# Replacements in a minibinder against a Sphingomonas DMP19-domain protein

A helical tryptophan of the target lay against both a loop and a helix of the starting binder, an 82-residue miniprotein. That target was the DNA mimic protein DMP19 C-terminal domain-containing protein from Sphingomonas, possibly just one domain of it. All structures and changes in binding described here were predicted, not measured.

Target: MIGSIQVAKADMVAQEPWQLCLQVGYAIERLKERGCEAELSLDALHFANLWEYLGEITNGGHAQYHENEEDCTRHLEGMSELLLRIGLPGHADLLNKFGRVVVENEDHILDLWASGDHMAAKELFYNLDDHFAELERREGKLQDHLRNWLAQQPWIVTEEDQR

Starting binder: MATIKEVVEGILEQFKKNPEKLKDIVSEEELEKMLKFVEENDITDDLGYDPEKLSEELDTMSKEEYAFLIFWVFRVVARHKR

This is the structural model for those sequences.
Amino acid sequence: MIGSIQVAKADMVAQEPWQLCLQVGYAIERLKERGCEAELSLDALHFANLWEYLGEITNGGHAQYHENEEDCTRHLEGMSELLLRIGLPGHADLLNKFGRVVVENEDHILDLWASGDHMAAKELFYNLDDHFAELERREGKLQDHLRNWLAQQPWIVTEEDQR
Amino acid sequence: MATIKEVVEGILEQFKKNPEKLKDIVSEEELEKMLKFVEENDITDDLGYDPEKLSEELDTMSKEEYAFLIFWVFRVVARHKR
Repeated sequence: MIGSIQVAKADMVAQEPWQLCLQVGYAIERLKERGCEAELSLDALHFANLWEYLGEITNGGHAQYHENEEDCTRHLEGMSELLLRIGLPGHADLLNKFGRVVVENEDHILDLWASGDHMAAKELFYNLDDHFAELERREGKLQDHLRNWLAQQPWIVTEEDQR
Repeated sequence: MATIKEVVEGILEQFKKNPEKLKDIVSEEELEKMLKFVEENDITDDLGYDPEKLSEELDTMSKEEYAFLIFWVFRVVARHKR
């Protein structure tokens, strides 16, 4: 039980990849709320961060992820390591590039925000968004890769006869 | 900018109008619990939506977009509980 995440069979077999990913994400956050974070594998913790990243960039790009995640650069190493284990080095490299843009432009971004030039701040991230789109065209959607990887994890357990 | 309260209220309203769209993503009970928590703790985080356009955007969102938005809301609420 400890370190295992229970999912419904319906979520495991769902056509849409977000169904499994979402339920696993919920379960991880609920365990963290209960003080049970130490019982989670590092892969589970990094997956939850990746799922949030994917949602942010799908909605408003890497600029949105930077704006909404106060300490986003703290999570990048773990997320990148997981992407490499999944077999997605292009996405790992993209995260590393994002981290460099943030670090190299930290003061410049702050100045642009302070002056109200939010569009110029966002433009610093546009080529990363293009890169993400190209990776998905070439390799398939990240959410499909994450769902398929999750379905094979020993810490995911299917609830056969319960809800 | 729309607050997390306004977003959760909008999502709950959409759930009541069309539960088939959202029932695989979140329960009405969970939405109500999040709203109650946000209200009781005066959580004022904003989520980057124009409050005047929020209803229209929520009405046109796909299930996939809702899955991402609702997880984001869930995680913001979870941070406040820690």

The tryptophan, Trp18, belonged to a largely helical site mixing hydrophobic residues with glutamates. The binder met it mainly through helix 4. Each design was built on the best so far, the incumbent, and compared with it.

## p.Tyr49Gln and p.Ala78Phe

Due to p.Tyr49Gln and p.Ala78Phe, the predicted interaction was undermined. Loop position 49 still only grazed the target's Asn59, while Phe78 in helix 4 reached its Glu29, Arg30 and Glu33. However, binder Ile25 lost packing against target Leu22, as did binder Lys81 against Glu33. The ring may have displaced its neighbours, but neither replacement was isolated. Both were dropped.

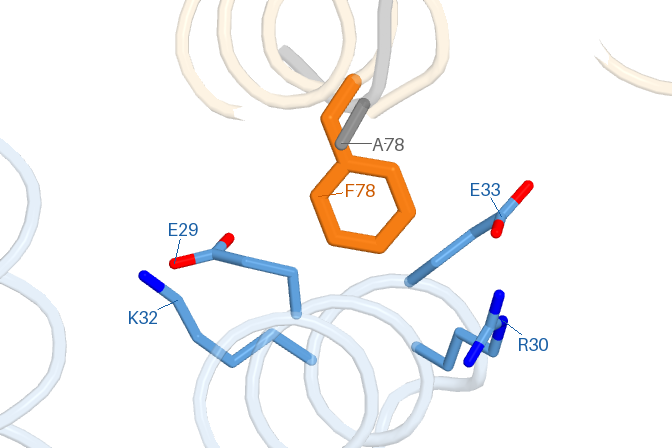
Position 78 in p.Ala78Phe (old side chain gray, new orange), with target Glu29, Arg30, Lys32 and Glu33 in blue. Here and below, any dashes link polar atoms that lie close in one sampled model; the text counts only contacts that most of the models share.

## p.Ala78Met

With p.Ala78Met installed, the binder proved superior in prediction and became the incumbent. Alanine had scarcely reached target Glu29; methionine packed against it and Glu33. Binder Arg82 also settled against Glu33, although Lys81 lost its salt bridge there. Glutamates have nonpolar stems, which a flexible methionine could plausibly cover.

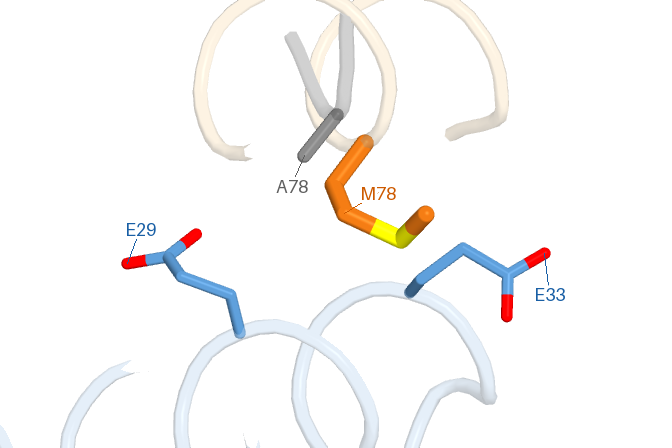
p.Ala78Met beside target Glu29 and Glu33.

## p.Phe74Tyr

p.Phe74Tyr made predicted binding weaker and was discarded. This helix 4 ring kept the target's Tyr26 and Glu29 but lost its Arg30. The added hydroxyl gained no hydrogen bond to the target and may have shifted the ring.

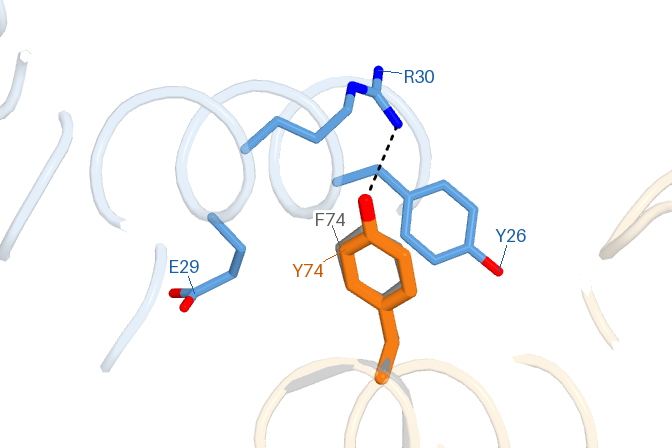
p.Phe74Tyr with target Tyr26, Glu29 and Arg30.

## p.Phe68His and p.Trp72Leu

Together, p.Phe68His and p.Trp72Leu seemed to help modelled binding, giving a new incumbent. Within helix 4, His68 preserved phenylalanine's packing on target Trp51, Leu54, Gly55 and Thr58. Leu72 rested against target Glu52 and Glu56, which tryptophan had only brushed in the previous incumbent. The backbone of binder Gly48 also gained a hydrogen bond to target Asn68. Smaller side chains perhaps let the helix seat better, though credit belonged to the pair.

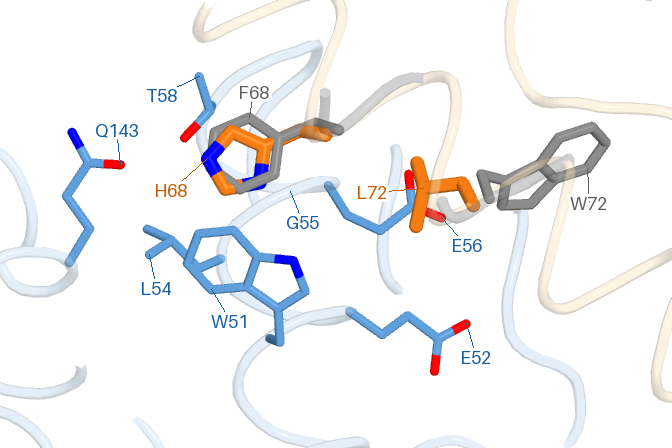
p.Phe68His and p.Trp72Leu among target Trp51, Glu52, Leu54, Gly55, Glu56 and Thr58.

## p.Arg75Lys

Against the target, p.Arg75Lys made for an essentially unchanged binder in the model, so arginine stayed. Lysine kept the salt bridges from helix 4 to target Glu29 and Glu52 but lost the hydrogen bonds to Asn49 and the Ala48 backbone. Binder His68 gained one to target Gln143. Retaining the charge may have been enough.

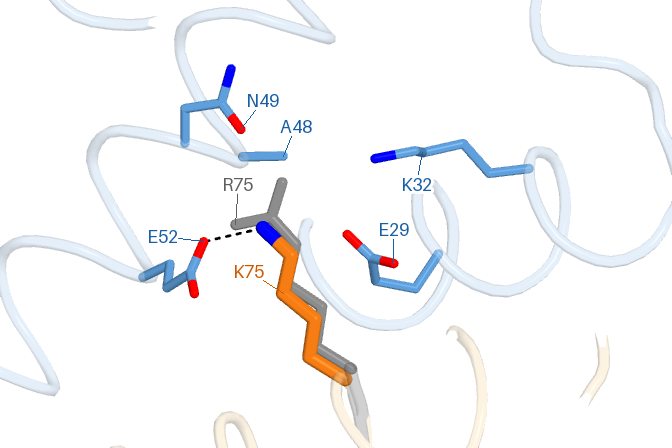
p.Arg75Lys with target Glu29, Ala48, Asn49 and Glu52.

## p.Asp24Gly and p.Leu47Met

Under p.Asp24Gly and p.Leu47Met, the computed interaction was largely undisturbed, and neither was kept. Both loop positions remained marginal, the first near target Trp18 and the second near Asn68, which probably explained the indifference. Binder Gly48 lost its hydrogen bond, while Ile70 gained packing on target Tyr26.

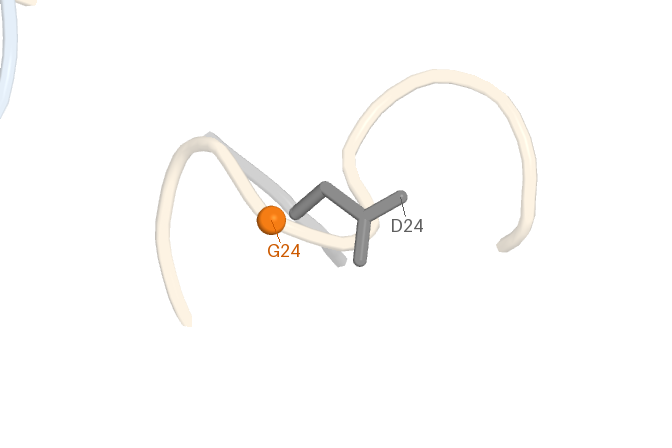
p.Asp24Gly, with no target residue close enough to draw.

## p.Glu65Trp and p.Leu72Phe

With p.Glu65Trp and p.Leu72Phe installed, the binder was predicted to be inferior, and the incumbent stood. Trp65 turned a glancing contact with target Thr58 into packing. Phe72 kept target Glu56 but traded Glu52 for Asn68, and binder Met78 lost Glu29. The added bulk may have nudged helix 4, though neither ring could be blamed individually.

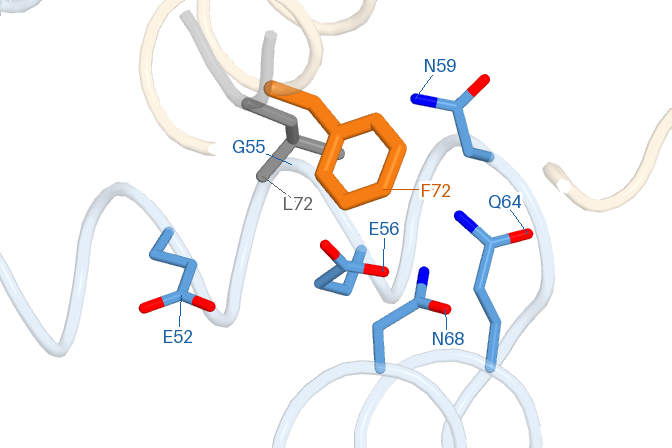
p.Leu72Phe near target Glu52, Glu56 and Asn68.

## p.Glu64Ser

p.Glu64Ser weakened modelled binding and was set aside. Serine, in helix 4, still touched target Trp18 and hydrogen-bonded to Gln143. It lost glutamate's packing on Gln143 and salt bridge to target Lys141, suggesting that length and negative charge were useful here.

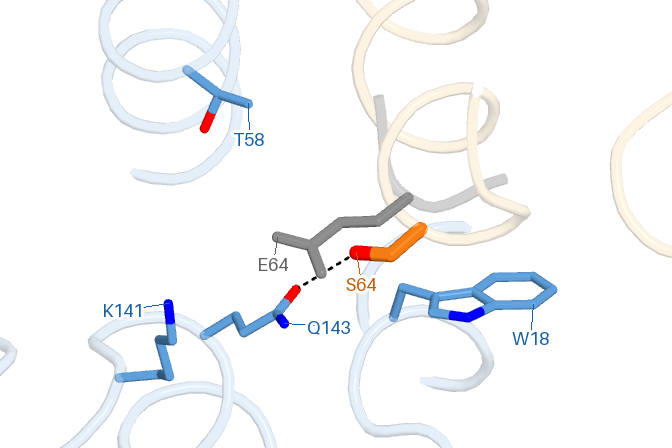
p.Glu64Ser with target Trp18, Lys141 and Gln143.

## p.Ile25Phe

p.Ile25Phe seemed to hurt predicted binding severely, so isoleucine remained. This loop residue still packed on target Trp18 and Leu22 and kept its backbone hydrogen bond to Tyr26. The binder's Gly48 hydrogen bond vanished, but it had also vanished in designs that fared no worse. The contacts did not explain so large a drop.

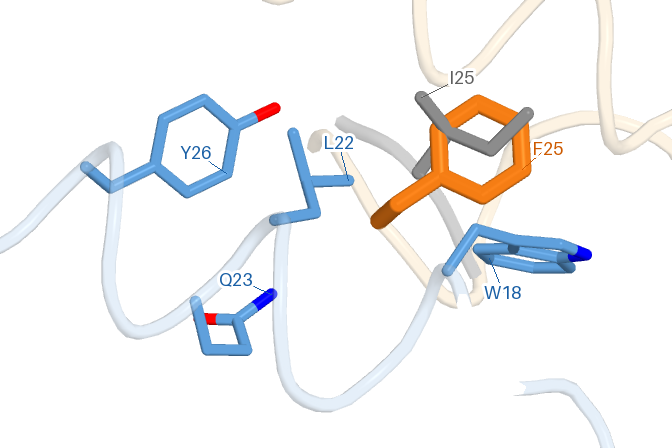
p.Ile25Phe against target Trp18, Leu22 and Tyr26.

## p.Leu72Met

p.Leu72Met made for a roughly unchanged binder in prediction and was not adopted. Methionine held target Glu56 while releasing Glu52. That particular contact thus appeared dispensable, with either aliphatic side chain serving.

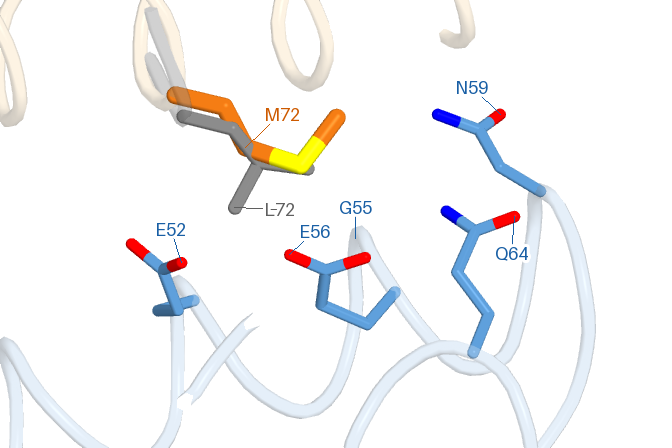
p.Leu72Met near target Glu52 and Glu56.

## p.Arg79Leu

After p.Arg79Leu, the predicted interaction was about as before, and the incumbent stayed. Arginine in helix 4 had formed a salt bridge with target loop residue Glu69; leucine made no lasting contact. Binder Arg75 also lost its bridge to target Glu52, while His68 gained a hydrogen bond to Gln143. Solvent-exposed salt bridges often contribute little, as may have happened here.

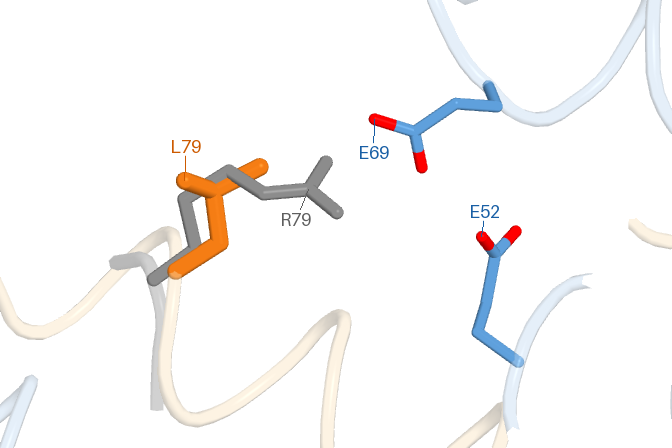
p.Arg79Leu with target Glu52 and Glu69.

## p.Phe71Met

With p.Phe71Met installed, the modelled binder proved far inferior and was rejected. Phenylalanine had reached from helix 4 to target Leu22, Gly25, Tyr26, Glu29, Trp51 and Glu52. Methionine lost only Glu52, but neighbouring binder Leu72 also released it, and Arg75 lost its bond to the target's Ala48 backbone. Glycine's missing side chain leaves a hollow on a helix, which a flat ring probably filled better.

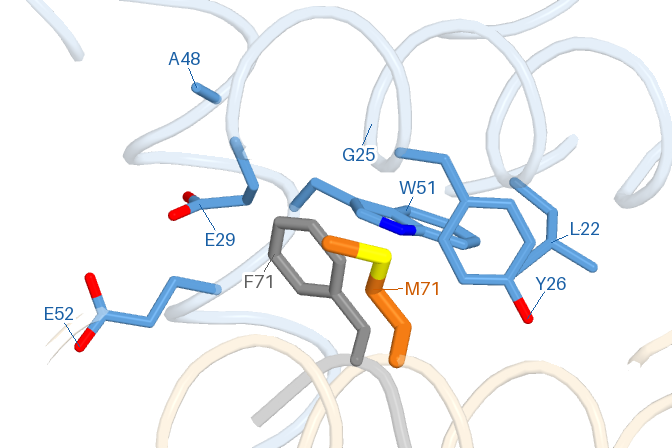
p.Phe71Met among target Leu22, Gly25, Tyr26, Glu29, Trp51 and Glu52.

## p.Met1Leu and p.Glu65Arg

p.Met1Leu and p.Glu65Arg made predicted binding little different, and neither was retained. The binder's first residue went from grazing target Glu67 and Trp113 to grazing His118. Position 65 barely met target Thr58 and Asn59 with either charge, suggesting that both positions were peripheral.

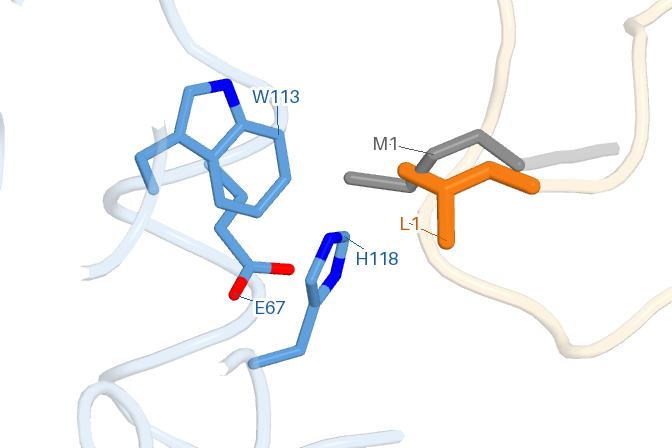
p.Met1Leu with target Glu67, Trp113 and His118.

## p.His68Tyr and p.Phe74Val

p.His68Tyr and p.Phe74Val seemed to hurt computed binding and were abandoned. Tyr68 kept histidine's packing and added a hydrogen bond to target Gln143. The shorter Val74 lost target Arg30, as Tyr74 had. That shared loss cast suspicion on position 74, without clearing Tyr68.

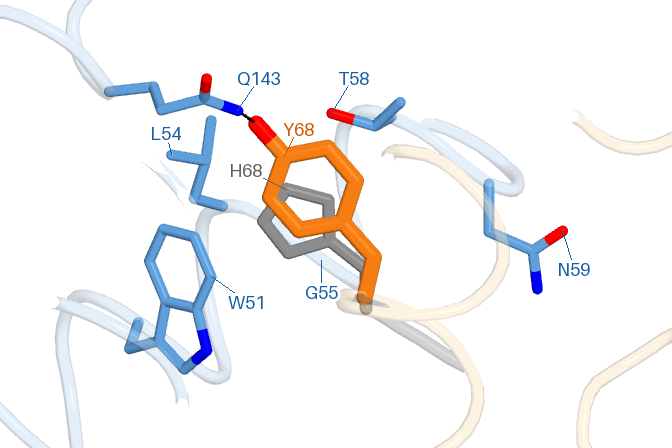
p.His68Tyr with target Trp51, Leu54, Gly55, Thr58 and Gln143.

## p.His68Gln and p.Phe71Leu

Against the target, p.His68Gln and p.Phe71Leu made for a much worse predicted binder, leaving the incumbent in place. Gln68 hydrogen-bonded to target Thr58 and Gln143 but packed only on Trp51. Leu71 lost target Glu29 and Glu52. New backbone hydrogen bonds from binder Asp46 and Gly48 did not compensate. The result echoed p.Phe71Met, although losing either ring could have contributed.

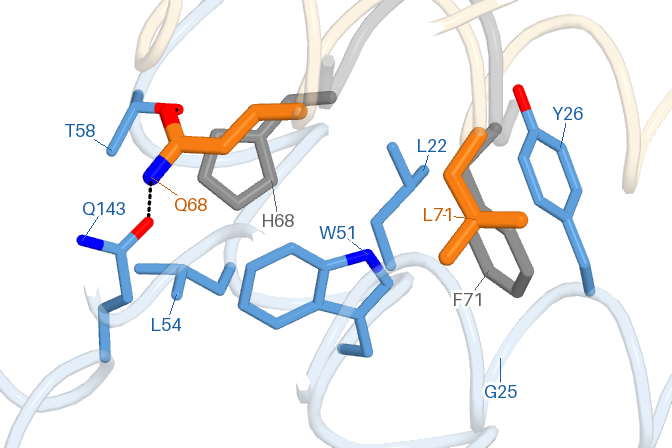
p.His68Gln and p.Phe71Leu with target Leu22, Tyr26, Trp51, Thr58 and Gln143.

## p.Leu22Phe and p.Glu65Gln

Due to p.Leu22Phe and p.Glu65Gln, the predicted interaction was reinforced, and both were kept. Binder loop position 22 had no steady target contact before or after, and position 65 still only skimmed target Thr58 and Asn59. Binder Asp24 gained packing on target Gln19, perhaps through a loop adjustment, but the contacts left the improvement mostly unexplained.

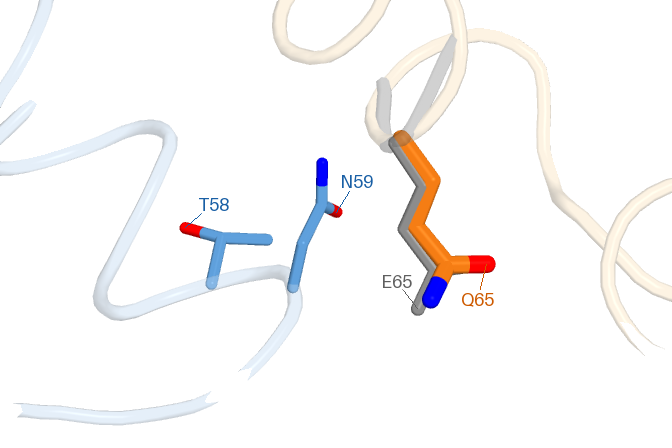
p.Glu65Gln near target Thr58 and Asn59.

## What the predictions favored

The best design carried p.Leu22Phe, p.Glu65Gln, p.Phe68His, p.Trp72Leu and p.Ala78Met. It was predicted to bind far better than the start, with a confidently modelled interface.

Final binder: MATIKEVVEGILEQFKKNPEKFKDIVSEEELEKMLKFVEENDITDDLGYDPEKLSEELDTMSKEQYAHLIFLVFRVVMRHKR

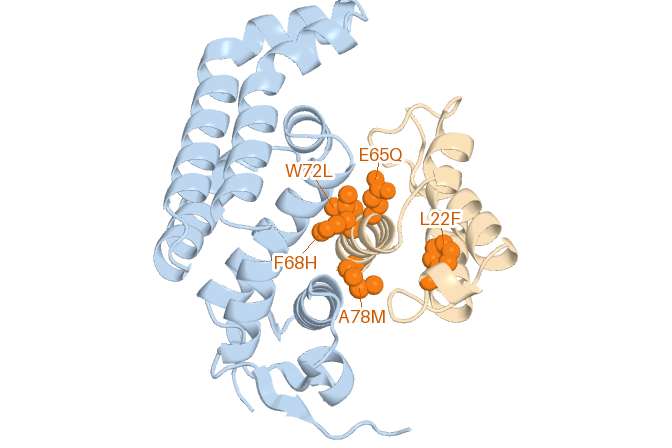
The final complex, with the target pale blue, the binder pale orange and changed side chains as orange spheres.

The predictions favored an interface carried by binder Phe71, over the target's Gly25 and Trp51, and Ile25, against its Trp18 and Leu22. Phe74 was preferred beside target Tyr26 and Arg30, and the long, acidic Glu64 near Lys141 and Gln143. Along the target's glutamates, they favored methionine at binder position 78 and accepted leucine or methionine at 72 and either arginine or lysine at 75. Histidine at 68 worked in combination with Leu72.

They argued most strongly against removing the ring at 71 or introducing one at 25, and also against shortening Glu64 or altering Phe74. Added aromatic bulk at 65, 72 and 78 warranted caution, though it was only tried in paired replacements.